Side-chain swaps in a minibinder designed against WhiB

The target was WhiB, a transcriptional regulator from Streptomyces, and the binder was an 89-residue miniprotein. All structures were modelled, and every effect on binding was inferred by comparing predicted interfaces, with nothing measured.

Target sequence: MENWRMHAACREEDPDLFFPIGSTGPALVQTEEAKAVCRTCPVQAACLEWALENGQDSGVWGGLSENERRALKRRNRRRAEARGGGAA

Starting binder sequence: QSLAERMLKYLKKAKKKLKKVGKKYFFKWLDSGNKKDLKKADKAWDLAKKVQGISEGVIEEMKGPGPSKKIQKAFKKLKKEIEKFLKNN

The two are predicted to dock like this:
Amino acid sequence: MENWRMHAACREEDPDLFFPIGSTGPALVQTEEAKAVCRTCPVQAACLEWALENGQDSGVWGGLSENERRALKRRNRRRAEARGGGAA
Amino acid sequence: QSLAERMLKYLKKAKKKLKKVGKKYFFKWLDSGNKKDLKKADKAWDLAKKVQGISEGVIEEMKGPGPSKKIQKAFKKLKKEIEKFLKNN
């Protein structure tokens, strides 16, 4: 669907939930709460894909924390490099 | 009211306004898909993060003789940034 944003579960939440400040204690709890909302989202996969493609660095997107998306990008880059290097 | 109390009062009000702007542009982006709207929301939340950091610093220094020159300088700089951002949004 071109306008997947119209179906996003986060439309019914306070957006601040998805932008925790910090990486300890209360921010970790808030991050898990945001992920729980994303797990109910009918467009979770589209949201995550968009965030990865568009370099959205902050916040919980598509059920993944900022750090989780960063790690996923590094893994995807390594796999792409291995295929290119291996395919030479 | 002490200097620290005035600073915290300003920061509390500023954080509230920044979160309102962030919410406004995030919802606008959800409708529009225009990345400029999301960029404004991101800036609002970045500023709110800085507000939280300075607020914590002021609270910690209230245990002593009051806010240091370093934290007062950071406050003034952040205040300018916030006011510029809110004026345009």

The site on the target comprised Trp4, Arg5, Met6, Cys10, Arg11, Pro15, Asp16, Trp50, Asn54 and Glu66 in helices, and Asp14, Phe19, Pro20, Ile21, Gln56 and Trp61 in loops. The binder faced it with its first two helices. Each variant carried one swap and was compared with the parent sequence, meaning the best design up to that point.

Swapping Lys23 to Arg, in the binder's first helix, was predicted to strengthen binding to the target. The lysine had packed against the target's Pro15. The arginine did the same, but also lay against Asp16 and formed a salt bridge with it. Its longer reach and broad guanidinium group probably made that carboxylate easier to engage. Arg23 was carried forward.

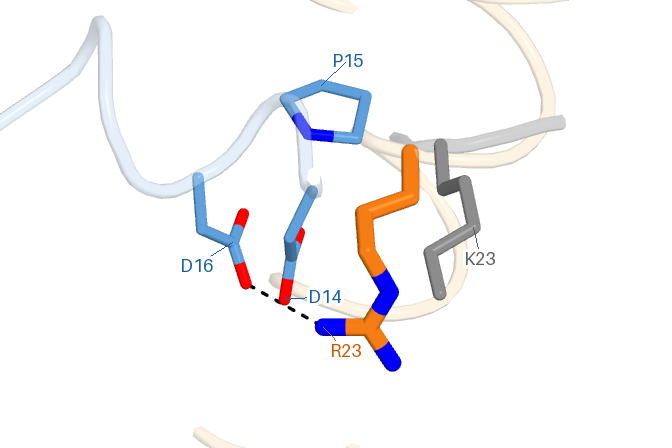
Lys23 to Arg beside the target's Asp14, Pro15 and Asp16, with the old side chain in gray, the new one in orange and target residues in blue. Only one of the repeated predictions is pictured each time, with dashes for its possible hydrogen bonds; the discussion ignores those that don't recur across predictions.

For Phe27 to Arg, one turn further along the helix, predicted binding was higher. Both side chains packed on the target's Pro15, so the contacts did not explain the gain. One possibility was that a positive charge suited the neighborhood of the target's acidic Glu13 and Asp14, although no salt bridge formed. Arg27 joined the parent sequence.

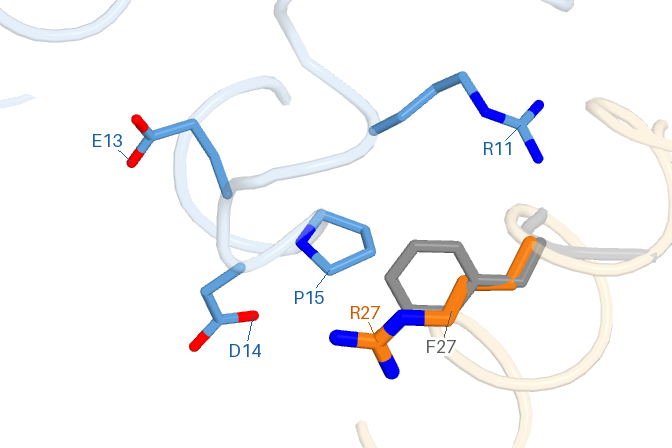
Phe27 to Arg, with the target's Arg11, Glu13, Asp14 and Pro15.

The next change, Leu30 to Lys in the first helix, loosened the binder's modelled hold on the target. Like the leucine, the lysine packed on the target's Arg11 and made backbone hydrogen bonds with Arg5 and Arg11. With the contacts unchanged, charge was a plausible cause: leucine can rest against the aliphatic part of an arginine without penalty, whereas lysine brings a positive charge to an already positive patch. Leu30 was retained.

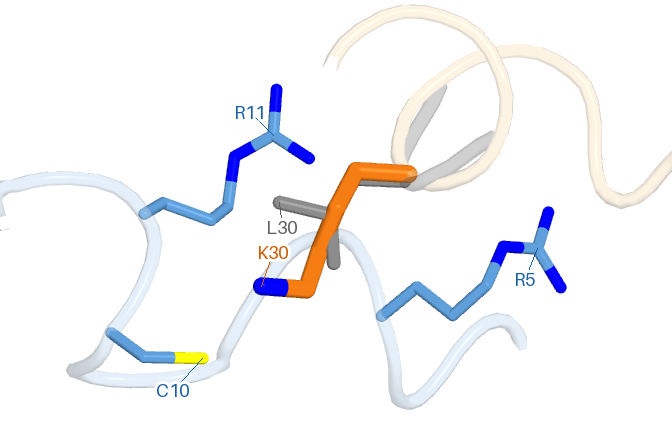
Leu30 to Lys, with the target's Arg5, Cys10 and Arg11.

Relative to the parent sequence, Ile59 to Lys seemed to leave predicted complex formation unaffected. This position lay in the binder's second helix, and neither residue made a consistent contact with the target. That separation probably explained why exchanging a hydrophobic side chain for a charged one mattered so little. The swap was not adopted.

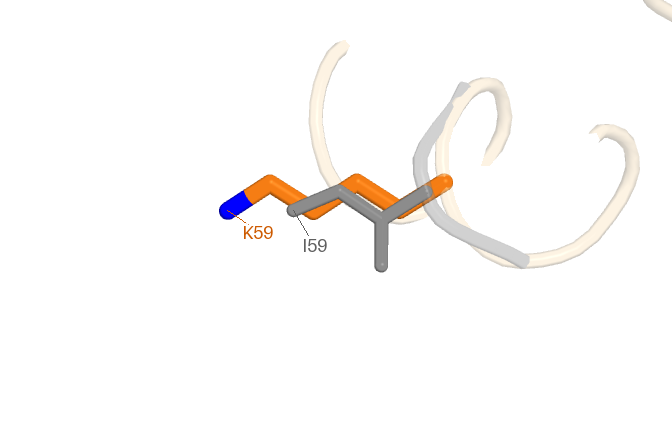
Ile59 to Lys, with no target residue near enough to be drawn.

Following Arg23 to Gly, computed binding was essentially unaltered. The salt bridge and packing with the target's Asp16 disappeared, and the glycine only grazed Pro15. Meanwhile, the binder's Arg27 gained a hydrogen bond to the backbone of the target's Glu13, which may have offered some compensation. The salt bridge at position 23 thus appeared dispensable in this background, but glycine brought no advantage and Arg23 stayed.

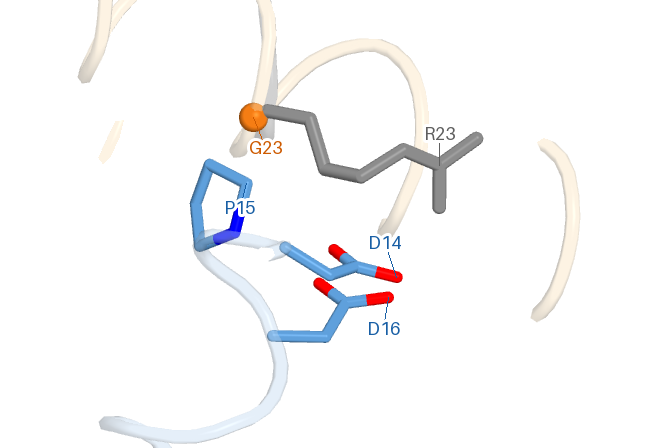
Arg23 to Gly, with the target's Asp14, Pro15 and Asp16.

Introducing Arg23 to Leu into the binder greatly decreased its predicted affinity. The leucine still packed on the target's Pro15 and Asp16 but could not form the salt bridge. Since glycine had been tolerated, the missing charge could hardly be the whole explanation. A bulky nonpolar group may have shielded the Asp16 carboxylate from water without giving it a partner, while glycine left it exposed. The parent sequence kept Arg23.

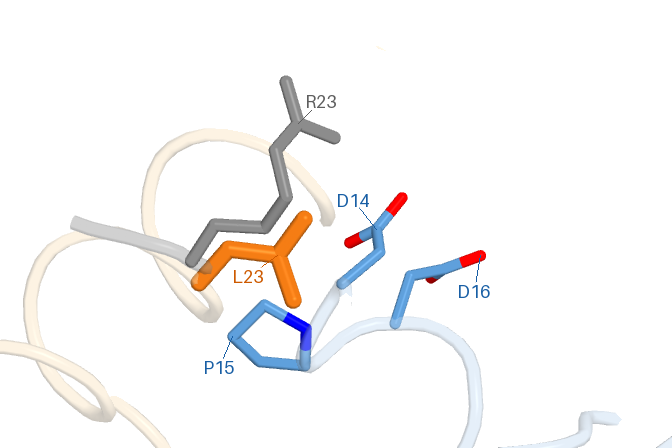
Arg23 to Leu, with the target's Asp14, Pro15 and Asp16.

In the second helix, Trp45 to Tyr strengthened binding in the model. The tryptophan had packed on the target's Pro15 and Phe19 and hydrogen-bonded to Asp16. The tyrosine gave up Pro15 but stayed against Phe19, packed on Asp16, and hydrogen-bonded to both the side chain and the backbone of that aspartate. A phenolic hydroxyl can donate and accept hydrogen bonds, whereas the indole nitrogen only donates, which may have suited this polar spot beside an aromatic ring. Tyr45 was carried forward.

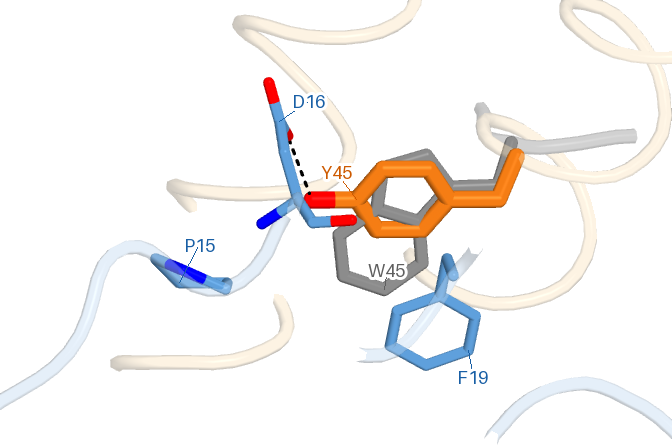
Trp45 to Tyr, with the target's Pro15, Asp16 and Phe19.

For Tyr45 to Met, predicted binding was much lower. The methionine retained packing on the target's Phe19 but lost all of the tyrosine's interactions with Asp16. The binder's Phe26 also lost contact with the target's Cys10. A flexible, largely nonpolar chain apparently served only the hydrophobic side of this position, though the ring and the hydroxyl had been removed together and their roles could not be separated here. The swap was discarded.

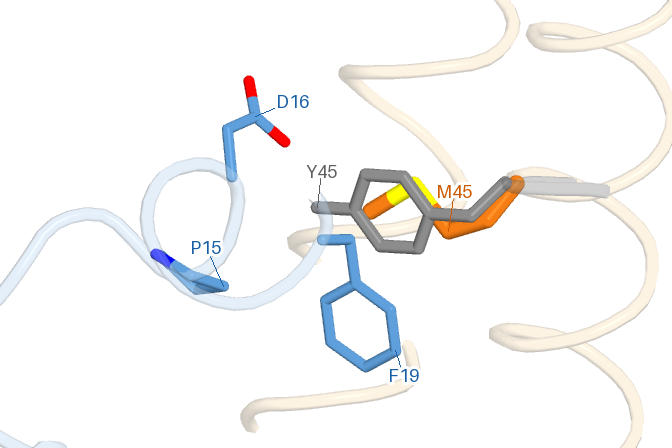
Tyr45 to Met, with the target's Pro15, Asp16 and Phe19.

Changing Leu38 to Thr, also in the second helix, gave a looser predicted hold on the target. The leucine had packed against the target's Trp50 and Trp61. The shorter threonine kept Trp50, lost Trp61, and instead packed on and hydrogen-bonded to Gln56. The binder's Asp42 lost its own hydrogen bond to Gln56 and sat near the like-charged Asp57 of the target. New contacts from the binder's Asp31 to Arg5 and from its Lys35 to Asn54 evidently did not make up the difference. The result suggested that the tryptophans were better served by a larger nonpolar side chain, and Leu38 remained.

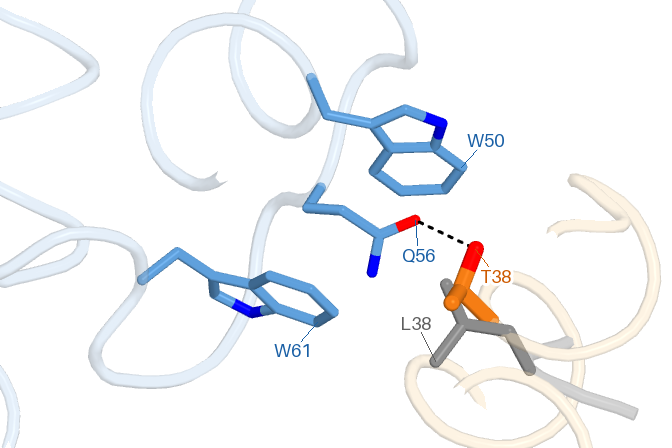
Leu38 to Thr, with the target's Trp50, Gln56 and Trp61.

Compared with the parent sequence, Asp42 to Pro appeared to strongly disfavor complex formation in the model. The aspartate had hydrogen-bonded to the target's Gln56, whereas the proline only brushed Phe19, Gln56 and Ser58. The binder's Asp46 gained a hydrogen bond to Ser58. Proline has neither a polar side chain nor a backbone amide hydrogen, so it may have strained the second helix as well as removing the link to Gln56. It was not kept.

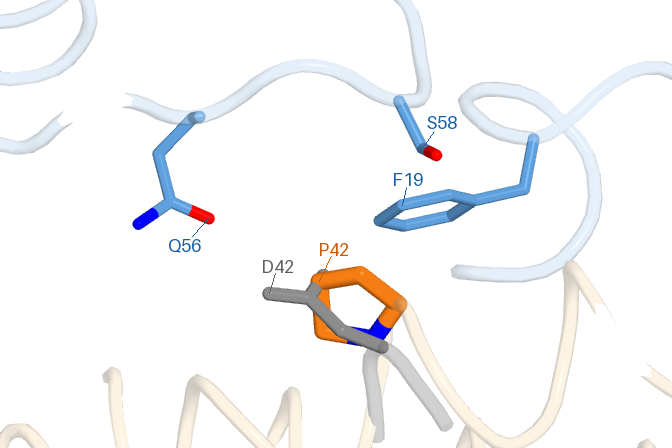
Asp42 to Pro, with the target's Phe19, Gln56 and Ser58.

After Asp42 to Asn, predicted binding was about the same. The asparagine preserved the hydrogen bond to the target's Gln56, and the binder's Asp46 again bonded to Ser58. Because that added bond also accompanied proline, it did not account for the difference between these variants. Position 42 seemed to need a hydrogen-bonding side chain compatible with the helix, with negative charge optional. Asp42 stayed in the parent sequence.

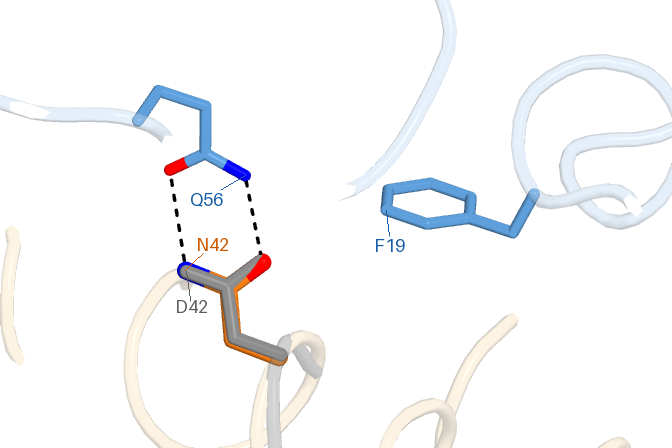
Asp42 to Asn, with the target's Phe19 and Gln56.

Introducing Tyr45 to Phe sharply decreased the binder's computed affinity. The ring still packed on the target's Asp16 and Phe19, but the hydrogen bonds to the Asp16 side chain and backbone were gone. As the residues differ only by a hydroxyl, this variant isolated that group's contribution. Aromatic packing alone was insufficient, perhaps because it covered the aspartate without satisfying its polar atoms. Tyr45 was retained.

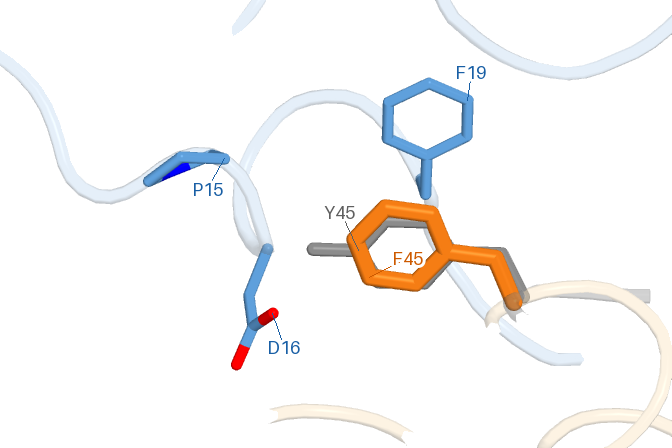
Tyr45 to Phe, with the target's Pro15, Asp16 and Phe19.

Swapping Lys35 to Leu, in the second helix, left predicted binding roughly unchanged. The lysine had hydrogen-bonded to the target's Asn54, and the leucine packed on Trp50 instead. A polar contact was thus traded for a hydrophobic one, apparently of similar value, or else neither contributed much. The parent sequence kept Lys35.

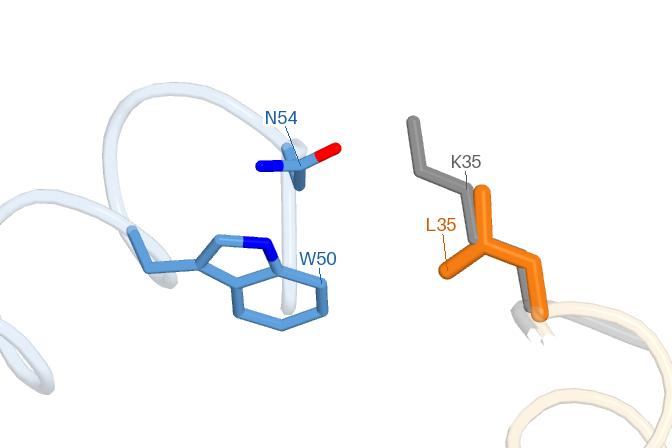
Lys35 to Leu, with the target's Trp50 and Asn54.

For Arg23 to His, modelled binding was far lower. The histidine packed on the target's Pro15 but lost the packing and salt bridge with Asp16, and the binder's Tyr45 lost its hydrogen bond to the Asp16 backbone. The binder's Arg27 bonded to the backbone of Glu13, just as it had with glycine, so that bond alone could not secure the interface. Taken with leucine, the result suggested that a bulky side chain unable to pair with Asp16 disturbed this region more than having no side chain at all. Arg23 was retained.

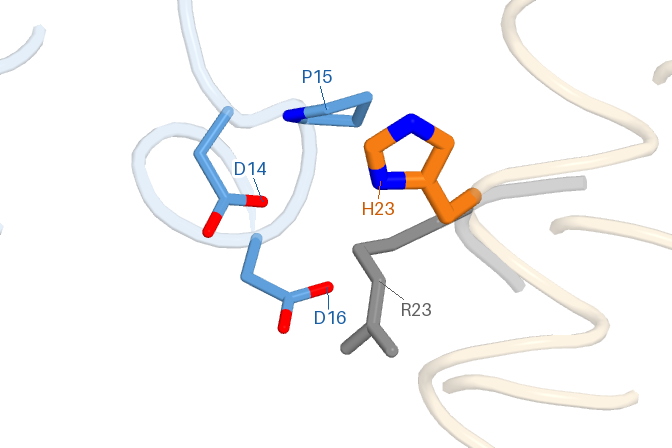
Arg23 to His, with the target's Asp14, Pro15 and Asp16.

With the change of Tyr45 to Leu, the predicted hold on the target was looser. The leucine packed on the target's Phe19 and Ile21 but made none of the tyrosine's contacts with Asp16. Elsewhere, the binder's Lys19 lost its packing on Asp16 and its Phe26 lost Cys10, while its Lys49 gained a hydrogen bond to Ser58. The new contacts with Ile21 and Ser58 may have made the decline less severe than with methionine or phenylalanine. Like those residues, however, leucine could not hydrogen-bond to Asp16, and Tyr45 stayed.

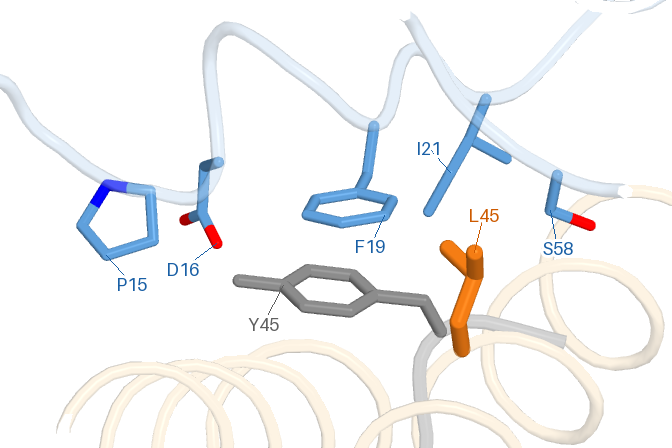
Tyr45 to Leu, with the target's Pro15, Asp16, Phe19, Ile21 and Ser58.

Against the parent sequence, Phe26 to Leu in the first helix seemed to disfavor predicted complex formation. The phenylalanine had packed on the target's Cys10, Pro15, Phe19 and Trp61, while the leucine reached only Pro15 and Phe19. Hydrophobicity was preserved, so the loss probably reflected size and shape, with the broad ring spanning a surface that the smaller branched chain could not cover. Phe26 was kept.

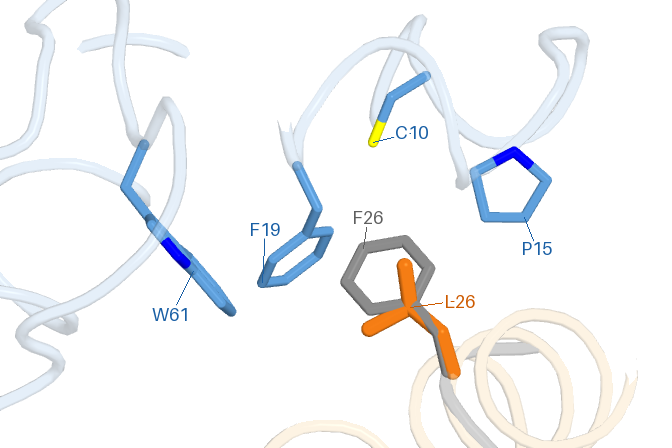
Phe26 to Leu, with the target's Cys10, Pro15, Phe19 and Trp61.

Following Leu38 to Ser, predicted binding was reduced. The serine lost the packing on the target's Trp50 and Trp61 and hydrogen-bonded to Gln56 instead, including through the backbone. The binder's Asp42 switched from Gln56 to Ser58, its Lys35 went from hydrogen-bonding with Asn54 to packing on it, and its Asp31 gained a backbone hydrogen bond with Arg5. As with threonine, new polar contacts apparently failed to replace nonpolar packing against the tryptophans. Leu38 was retained.

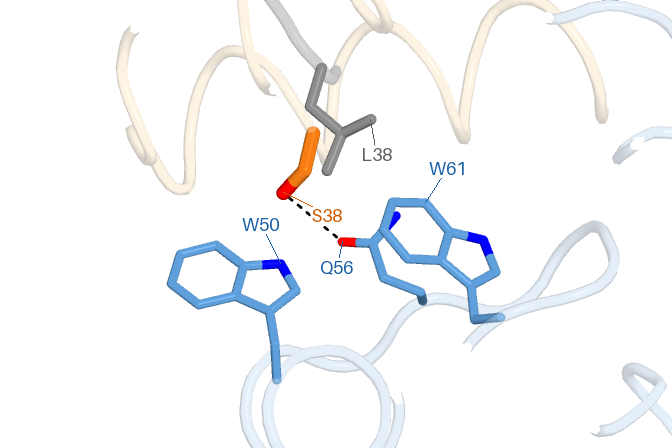
Leu38 to Ser, with the target's Trp50, Gln56 and Trp61.

The best design overall combined Lys23 to Arg, Phe27 to Arg and Trp45 to Tyr. It was predicted to bind far better than the starting design, and its interface was modelled with confidence.

Final binder sequence: QSLAERMLKYLKKAKKKLKKVGRKYFRKWLDSGNKKDLKKADKAYDLAKKVQGISEGVIEEMKGPGPSKKIQKAFKKLKKEIEKFLKNN

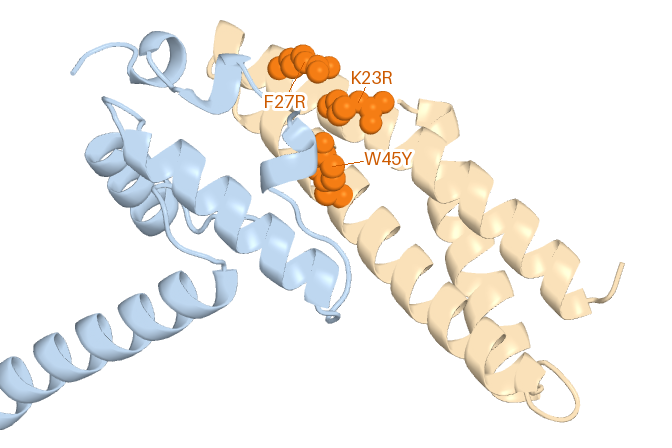
The final complex, with the target in pale blue, the binder in pale orange and the side chains that differ from the start as orange spheres.

The predictions favored a binder that covered the target's hydrophobic surface while supplying polar partners to its Asp16. Binder position 26 preferred a large aromatic ring spanning Cys10, Pro15, Phe19 and Trp61, and position 38 a nonpolar side chain long enough to reach both Trp50 and Trp61. The binder's Trp29 also packed on the target's Trp4, Arg5, Trp50 and Trp61, but was never varied. Position 45 favored tyrosine, with its ring on Phe19 and its hydroxyl engaging Asp16. Arginine was favored at positions 23 and 27 beside Pro15, although glycine was tolerated at 23. Position 42 accepted either aspartate or asparagine as a partner for Gln56, and positions 35 and 59 tolerated the swaps tried.

The models argued against leucine or histidine at position 23, side chains unable to hydrogen-bond at 45, a smaller aliphatic residue at 26, small polar residues at 38, proline within the helix at 42, and lysine at 30, beside the target's Arg5 and Arg11.